# Side-chain preferences of an antibody Fv modelled against RelE

The surface covered by the binder combines an N-terminal strand with the adjoining helices of RelE, a bacterial translation repressor. The binder is a 238-residue antibody Fv. All structures and effects on binding come from a model, and none has been measured.

Target sequence: MSYTVVLTNPAKKQIRKLPRSVQEQIIFMLEGLSEDPRPYHSTKLVGHQTAWRIKVGQYRVIYDIFDAELVVSVVRAAHRREVYR

Starting Fv: VH: QVQLVQSGAEVKKPGASVKVSCKASGYTFTDYAMHWVRQAPGQGLEWMGTIRLLTGRTNYAQKFQGRVSMTRDTSTSTVYMELSSLRYEDTAVYYCARSLWTYLTGPGPTGAGGLAYWGQGTLVTVSS VL: QSVLTQPASVSGSPGQSITISCTGTSSDIQLLKYVSWYQQHPGKAPKLMIYEVSKRPSGVSSRFSGSKSGNTASLTISGLQAEDEADYYCFSLVDSSTQVFGGGTKLTVL

Backbone model:
């Protein structure tokens, strides 16, 4: 069972602003979510039905998992100081 | 403008290997994926695999797993496809084709948006 | 898992509309989600005609349209012209990492 990983427009803009090496790390991790949307090091966000988080260095990636549609929607990617604003 | 220029035709014997190159220009090389597609004489198109040029991650069709290797050289904007243990049925035109979208546009890193730009093709003939 | 089924051939007269089908298995909801269509004239590389089911790249005639219903994608060519005579292929993601072409359809313009 494999998921389609998509990026929301806000997430695209945020990732584009990051250092190139961080973009590479984030995209590599996002490609892996298609096989396993809940990897060992991911964290479900409290108070949300579908939201999850993965850490990439000082950056955080927030995504929603939609199991019925087999979709992972990446909604935010930012430095840890900024990701929850 | 986008150009994909492939290496010239090859003649190989069964059991040998071939390495076809695809040099890209006119765009930011690492933002896209590159696919390899072959077509045997008189036959349909066959997807061989893809390489994501930012990360180097590859995905191969099961038929070619173990015989195909896709690599890239970002300093020369060139993608390579190597097929080993060649058989008579590997005689085909081999195409490189660039994805329509970057990992930041279209459906995202795992979605398929189409194969927008194609190289001219490289004929590989396997004969004894 | 990798089978996209297309008719081997279709034909039509100039000015008519024709439809080429591409049918996958019904068990994977990812199949045909991002289907694309390619036109290939003899001796030439394929050309992208439709992407993401129904979207047309810049420079492709509005006579070409795409749609999907269930596990069947369709390419429709209206106002058929002699230069439309070619081979047509559908292409789709089978899973997150594997993609496949349909077997191809030869379009003959009568």
């Amino acid at each position: 069972m494999s998921y389609t990983v998509v990026l929301t427009n806000p997430a695209k803009k945020q990732i584009r602003k990051l250092p190139r090496s961080v973009q590479e790390q984030i995209i590599f991790m996002l490609e892996g979510l298609s096989e396993d949307p809940r990897p060992y090091h991911s964290t479900k966000l409290v108070g949300h039905q579908t939201a999850w988080r993965i850490k990439v260095g000082q950056y955080r990636v927030i995504y929603d998992i939609f199991d019925a549609e087999l979709v992972v929607s990446v909604v935010r990617a930012a430095h840890r100081r900024e990701v929850y604003r | 403008q986008v150009q994909l220029v492939q290496s010239g035709a090859e003649v190989k014997k069964p059991g040998a290997s071939v390495k076809v190159s695809c040099k890209a220009s006119g765009y930011t090389f690492t933002d896209y994926a590159m696919h390899w597609v072959r077509q045997a004489p008189g036959q349909g198109l066959e997807w061989m695999g893809t390489i994501r040029l930012l990360t180097g991650r590859t995905n191969y069709a099961q038929k070619f797993q173990g015989r195909v290797s896709m690599t890239r050289d970002t300093s020369t904007s060139t993608v390579y496809m190597e097929l080993s243990s060649l058989r008579y049925e590997d005689t085909a035109v081999y195409y490189c084709a660039r994805s329509l979208w970057t990992y930041l546009t279209g459906p995202g890193p795992t979605g398929a948006g189409g194969l927008a730009y194609w190289g001219q093709g490289t004929l590989v003939t396997v004969s004894s | 898992q990798s089978v996209l089924t297309q008719p081997a051939s279709v034909s039509g007269s100039p000015g008519q509309s024709i439809t080429i089908s591409c049918t996958g298995t019904s068990s994977d909801i990812q199949l045909l989600k991002y289907v694309s269509w390619y036109q290939q004239h003899p001796g030439k590389a394929p050309k992208l005609m439709i992407y993401e089911v129904s979207k047309r790249p810049s420079g492709v005639s509005s006579r070409f349209s795409g749609s999907k219903s269930g596990n069947t994608a369709s390419l429709t060519i209206s106002g058929l012209q002699a230069e439309d005579e070619a081979d047509y292929y559908c292409f789709s993601l089978v899973d997150s990492s594997t993609q496949v072409f349909g077997g191809g359809t030869k379009l003959t313009v009568l």

Numbering is sequential along each chain rather than by an antibody convention. Binder residues carry the prefix VH or VL, and unprefixed residues belong to RelE. Each candidate is built from, and compared with, the best design so far, called the incumbent.

## 1. VH G108L and VH A116G

With VH G108L and VH A116G, predicted affinity rises, and both are kept. In CDR-H3, the glycine only grazes V5 and V6, whereas leucine packs against V5 and L7. Covering these nonpolar strand residues plausibly outweighs the packing lost at VH P109, VH T110 and VL I29. VH 116 makes no lasting contact either way, and its share is unknown.

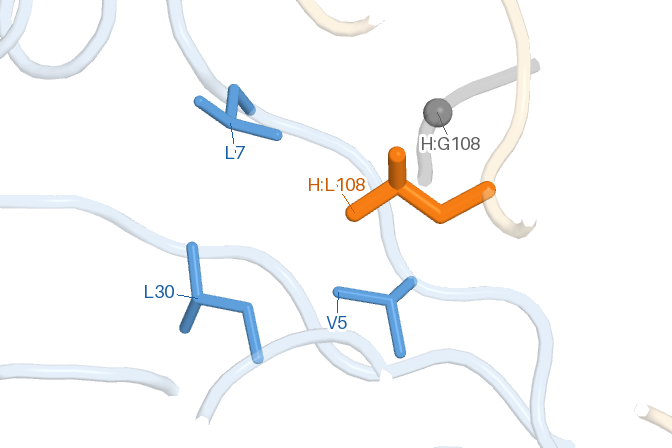
VH G108L beside V5, L7 and L30, with the old binder overlaid on the new pose (old side chain gray, new orange, target blue). Here and below, any dashes link polar atoms that lie close in one sampled model; some don't hold up in repeat predictions, and the text doesn't count them.

## 2. VH R52K, VH T110Y and VL S96Y

The candidate carrying VH R52K, VH T110Y and VL S96Y ranks worse. In the incumbent, VH R52 of CDR-H2 forms a salt bridge with E31, VH T110 skims that residue, and VL S96 of CDR-L3 hydrogen-bonds to E35. Shortening the cation or adding bulky rings could disturb this region, but the variant cannot be placed reliably.

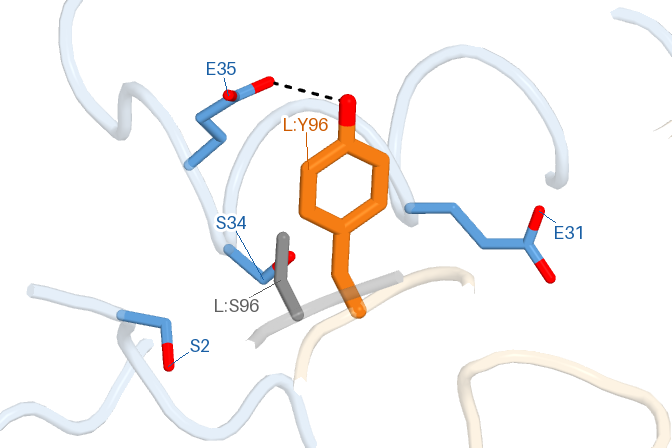
VL S96Y with S2, E31, S34 and E35.

## 3. VH L104G and VL S96D

Combining VH L104G with VL S96D makes predicted affinity fall sharply. Glycine removes the CDR-H3 side chain that packs against R16, while aspartate brings a negative charge toward E35. Either could be costly, and the new pose is too uncertain to distinguish them.

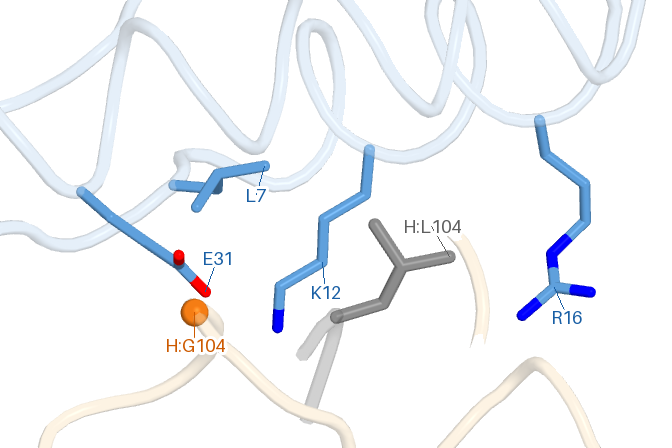
VH L104G with L7, K12, R16 and E31, the variant overlaid on the earlier pose.

## 4. VH L104D and VH T110K

VH L104D with VH T110K is strongly disfavored by the calculation, and no dependable pose emerges. On charge alone, aspartate near R16 and lysine near E31 look attractive. Together with the glycine result, this suggests that VH 104 needs nonpolar bulk, although neither candidate isolates it.

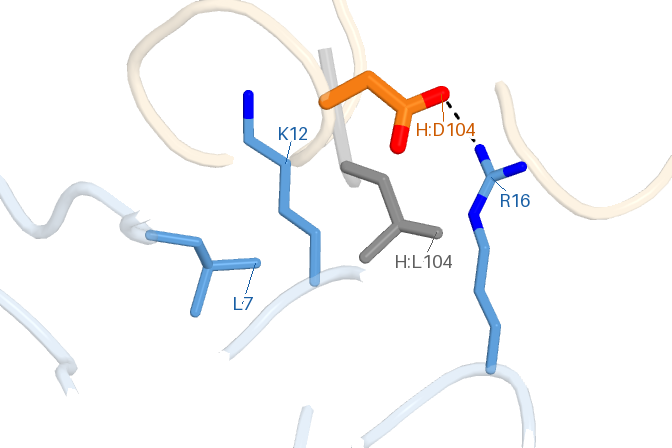
VH L104D with L7, K12 and R16.

## 5. VH T102D and VH P109V

The pair VH T102D and VH P109V ranks better and joins the incumbent. Neither original CDR-H3 residue holds a steady contact, but aspartate now forms a salt bridge with R16 and valine packs against E31. VH L108 gains a backbone hydrogen bond with V5, VH P107 meets T4, and VH Y103 hydrogen-bonds to R20. Removing proline's backbone constraint may help the loop settle along the strand.

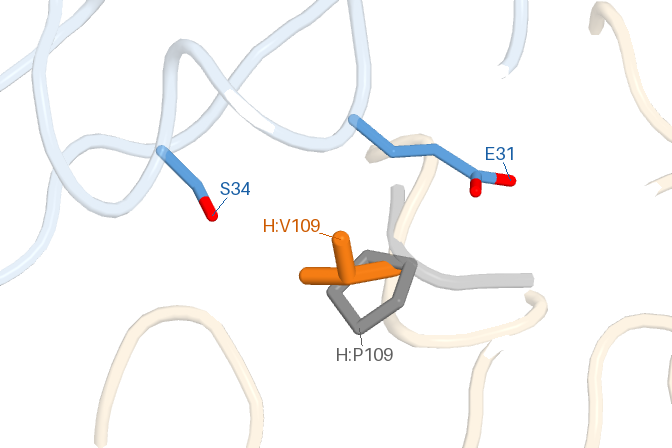
VH P109V with E31 and S34.

## 6. VH T55I and VH Y103R

After VH T55I and VH Y103R, predicted affinity falls steeply. The CDR-H2 threonine packs against I27, F28 and E31 and hydrogen-bonds to E31. Isoleucine, lacking a hydroxyl, only packs against E24 and F28. Arginine gives up the tyrosine's hydrogen bonds to R20 and Q23 and most of its hold on I27, which VH L54 also loses. Exposing I27 and adding positive charge near R20 may both contribute.

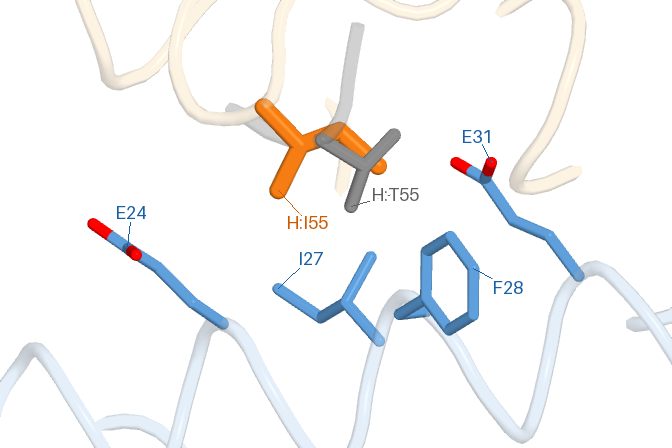
VH T55I with E24, I27, F28 and E31.

## 7. VH G106T and VL Y34D

The calculation disfavors VH G106T with VL Y34D. The CDR-H3 glycine lightly brushes V5 and V6, while threonine makes no stable contact, and neither residue at VL 34 engages RelE. The contacts do not explain the decline.

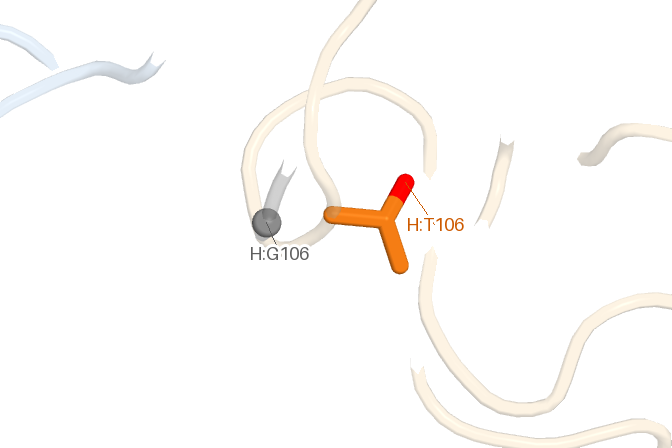
VH G106T, with no target residue near enough to draw.

## 8. VH T105S and VH V109K

VH T105S and VH V109K leave predicted affinity about level, so the incumbent stands. Serine, like threonine, only grazes K12. Lysine exchanges the valine's packing against E31 for a salt bridge with E35, apparently an even trade, perhaps because exposed ion pairs compete with water.

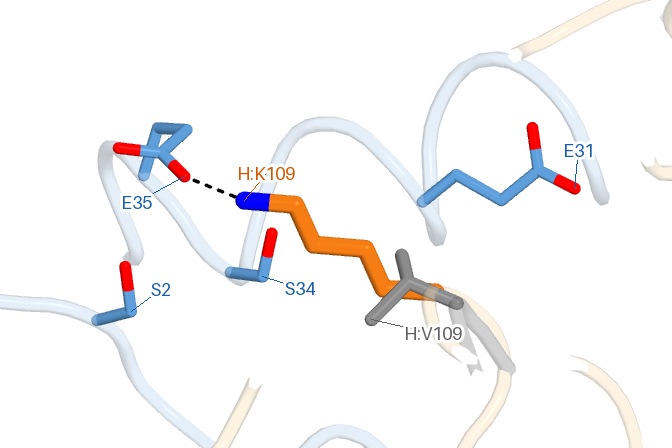
VH V109K with S2, E31, S34 and E35.

## 9. VH T28D and VH L108I

With VH T28D and VH L108I, the design ranks worse. In CDR-H1, aspartate loses the threonine's faint contact with R20 and forms no salt bridge. Isoleucine retains the backbone bond to V5 and the packing against V5 and L7, but meets E31 instead of L30. Branching nearer the backbone may fit this patch less well. VL S96 also loses a hydrogen bond to S2.

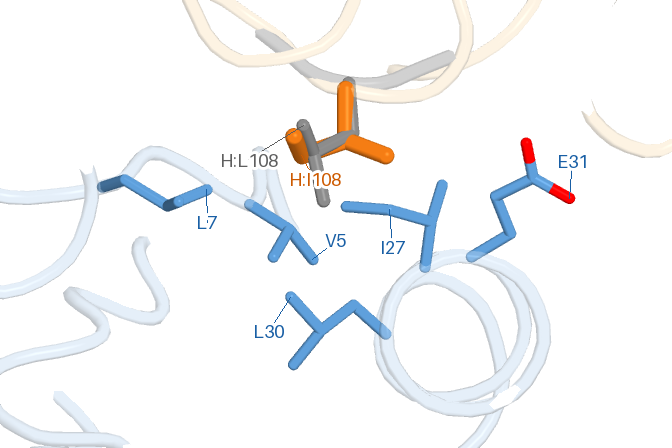
VH L108I with V5, L7, I27, L30 and E31.

## 10. VH T30L, VH R52K and VH R57Q

Together, VH T30L, VH R52K and VH R57Q rank far worse. Leucine cannot make the threonine's hydrogen bond to R20. Lysine preserves the salt bridge with E31 without the arginine's packing, and glutamine lies against F28, giving up both E31 and a salt bridge with E35. VH T55 also releases E31. New polar contacts to R16 and K12 apparently fail to offset the loosened CDR-H2.

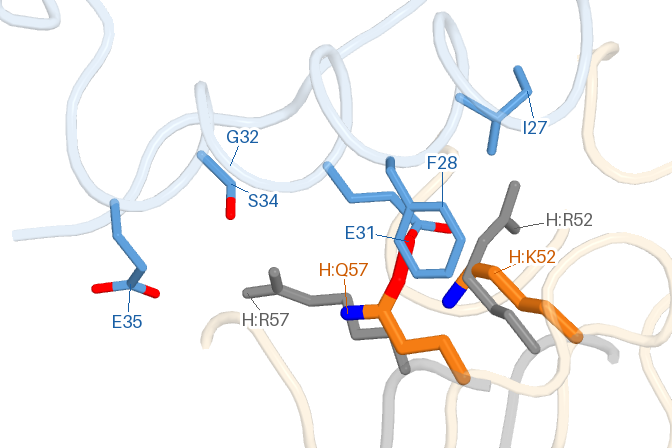
VH R57Q and VH R52K with I27, F28, E31 and E35.

## 11. VH R52L, VH Y103F and VH L108V

Predicted affinity falls with VH R52L, VH Y103F and VH L108V. Leucine forfeits the salt bridge with E31. Phenylalanine still covers I27 but lacks the hydroxyl that bonds to R20 and Q23. Valine keeps its hold on the strand, yet contacts I27 in place of L30. The loss cannot be assigned to one substitution.

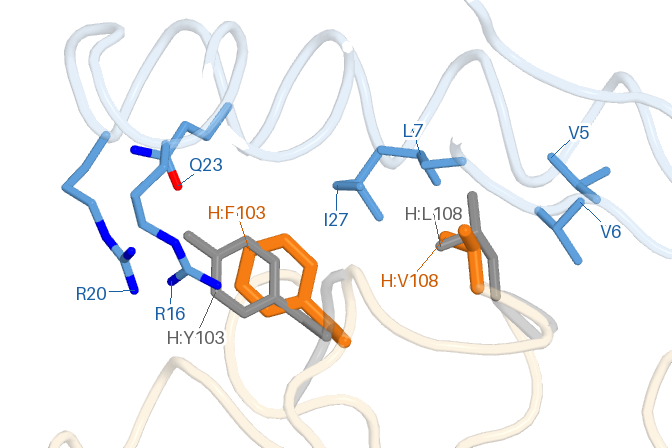
VH L108V and VH Y103F with V5, L7, R20, Q23 and I27.

## 12. VH D31L and VL I29A

The calculation heavily disfavors VH D31L with VL I29A. Leucine abolishes the CDR-H1 salt bridge with R20, and the pose shifts, with VH T30 and VH Y103 also losing their hydrogen bonds to R20. Since VL 29 is out of steady contact before and after, the missing carboxylate is the likelier cause.

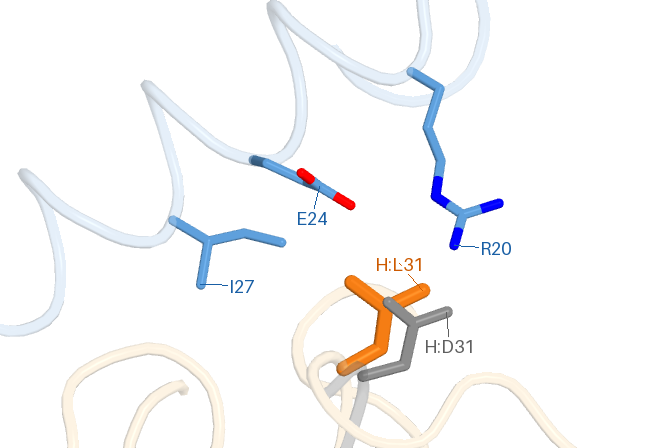
VH D31L with R20, E24 and I27, the old binder overlaid on the new pose.

## 13. VH L54I, VH Y103M and VL Q30H

The set VH L54I, VH Y103M and VL Q30H is favored by the calculation and becomes the incumbent. Isoleucine adds Q23 to the leucine's packing against E24 and I27. In CDR-L1, histidine packs against and hydrogen-bonds to T4, replacing a bond to the E69 backbone. Methionine makes only glancing contacts, so the tyrosine's hydrogen bonds are dispensable here. VH D31 now also engages R16, and VH L104 reaches L7 as VH L108 leaves it, suggesting a benefit spread across the interface.

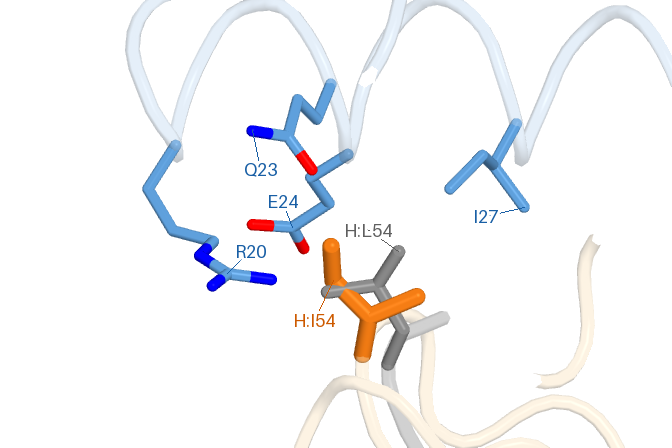
VH L54I with R20, Q23, E24 and I27.

## 14. VL I29L and VL S96N

Introducing VL I29L and VL S96N leaves the ranking essentially unchanged, and neither is kept. Serine packs against S2 alone, while asparagine packs against and hydrogen-bonds to S2, Y3 and T4. However, VL H30 loses its bond to T4, and VL 29 leaves E69. Gains and losses may cancel.

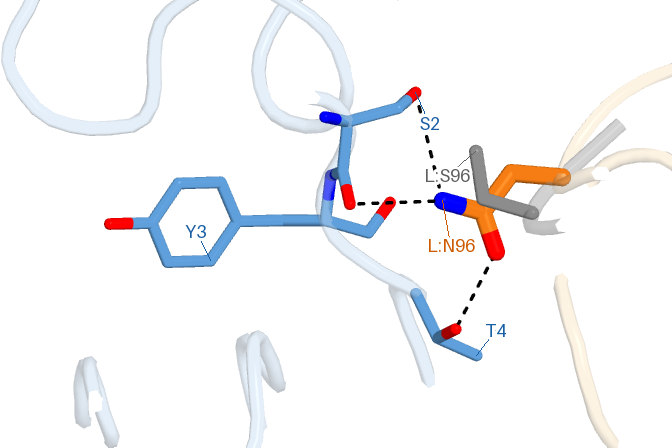
VL S96N with S2, Y3 and T4.

## 15. VL I29F and VL Y34E

For VL I29F with VL Y34E, predicted affinity holds roughly steady, and the incumbent remains. Phenylalanine only skims E69, where isoleucine packs, and glutamate loses the tyrosine's faint contact with V6. These peripheral CDR-L1 contacts seem to contribute little.

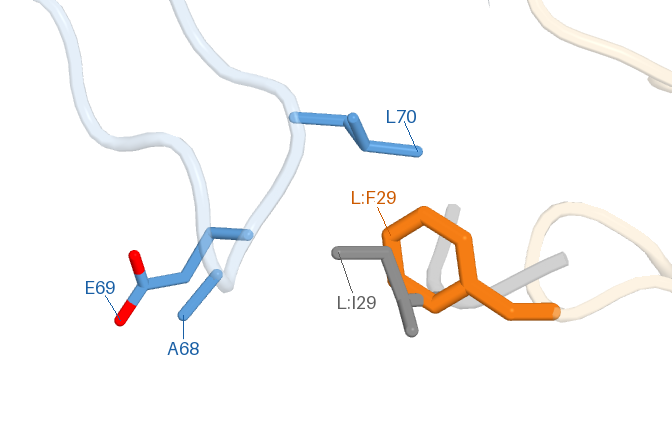
VL I29F with A68, E69 and L70.

## 16. VH R52H and VH L108H

Substituting VH R52H and VH L108H gives a much worse ranking and an unreliable pose. Histidine, shorter than arginine and usually neutral, is a poor partner for E31. At VH 108, its polar ring probably suits V5 and L30 less well than leucine does.

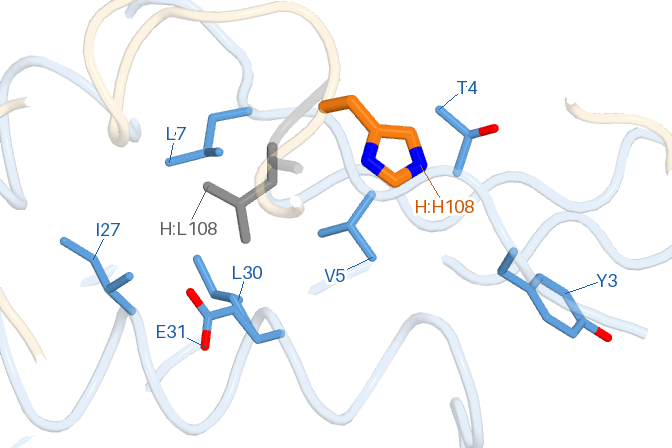
VH L108H with V5, L7, I27, L30 and E31.

## 17. VH R57V and VH P107I

VH R57V and VH P107I bring a large fall in predicted affinity. The arginine packs against F28 and E31 and hydrogen-bonds to the F28 backbone, which a valine side chain cannot do. The proline rests against T4 and may also shape CDR-H3. The variant's placement is uncertain, so both explanations are tentative.

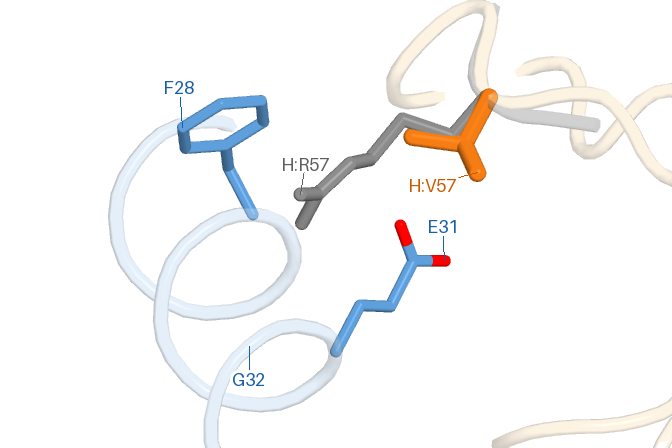
VH R57V with F28, E31 and G32.

## 18. VH T110G and VL L32G

With VH T110G and VL L32G, predicted affinity rises, and both are retained. Neither position holds a steady contact before or after. VH R52 and VH T55 regain packing against E31, while VL I29 leaves E69 and VL H30 loses its bond to T4. Any benefit is presumably indirect, through loop flexibility or reduced crowding.

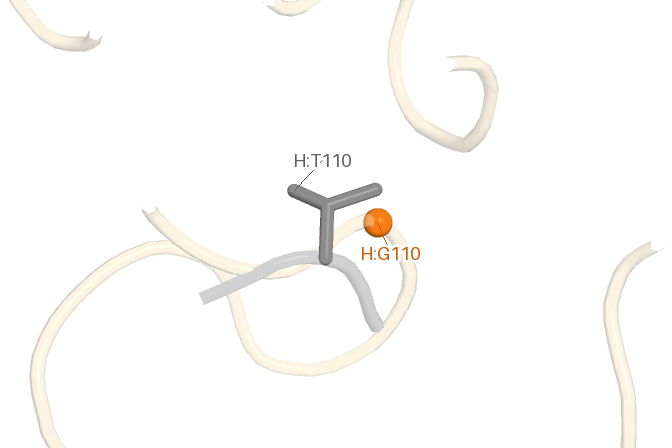
VH T110G, with no target residue within drawing range.

## What the predictions favor against RelE

Candidate 18 is the best design overall, ranking far better than the start with a confidently modelled interface. It carries VH L54I, VH T102D, VH Y103M, VH G108L, VH P109V, VH T110G, VH A116G, VL Q30H and VL L32G.

Final Fv: VH: QVQLVQSGAEVKKPGASVKVSCKASGYTFTDYAMHWVRQAPGQGLEWMGTIRLITGRTNYAQKFQGRVSMTRDTSTSTVYMELSSLRYEDTAVYYCARSLWDMLTGPLVGGAGGLGYWGQGTLVTVSS VL: QSVLTQPASVSGSPGQSITISCTGTSSDIHLGKYVSWYQQHPGKAPKLMIYEVSKRPSGVSSRFSGSKSGNTASLTISGLQAEDEADYYCFSLVDSSTQVFGGGTKLTVL

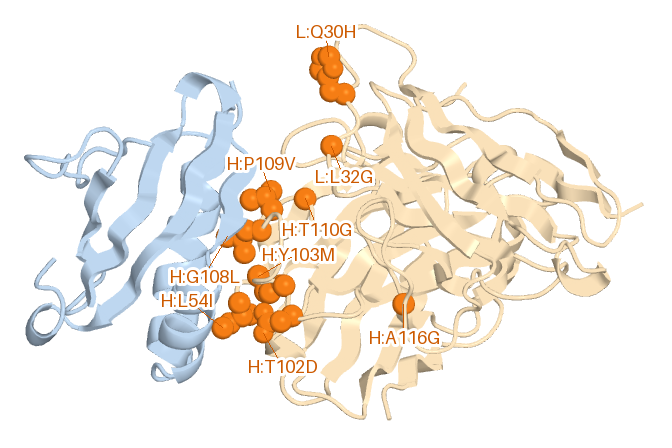
The whole final complex, with RelE pale blue, the Fv pale orange and side chains that differ from the start as orange spheres.

VH carries nearly all of the interface, though every preference is inferred from grouped substitutions. The predictions favor leucine at VH 104, against L7, K12, I15, R16 and I27, and at VH 108, which covers V5 and L30 and bonds to the strand backbone. They favor aspartates at VH 31 and VH 102 facing the basic R16 and R20, and arginines at VH 52 and VH 57 around the acidic E31. Between these charged regions, VH I54 packs against the helix and VH T55 offers a hydroxyl to E31.

There is latitude at VH 109, VL 29 and VL 96, where new contacts need not improve the ranking. The calculation argues against replacing the CDR-H2 arginines, neutralizing VH D31, stripping or charging VH L104, putting β-branched or polar residues at VH 108, and enlarging VH 110.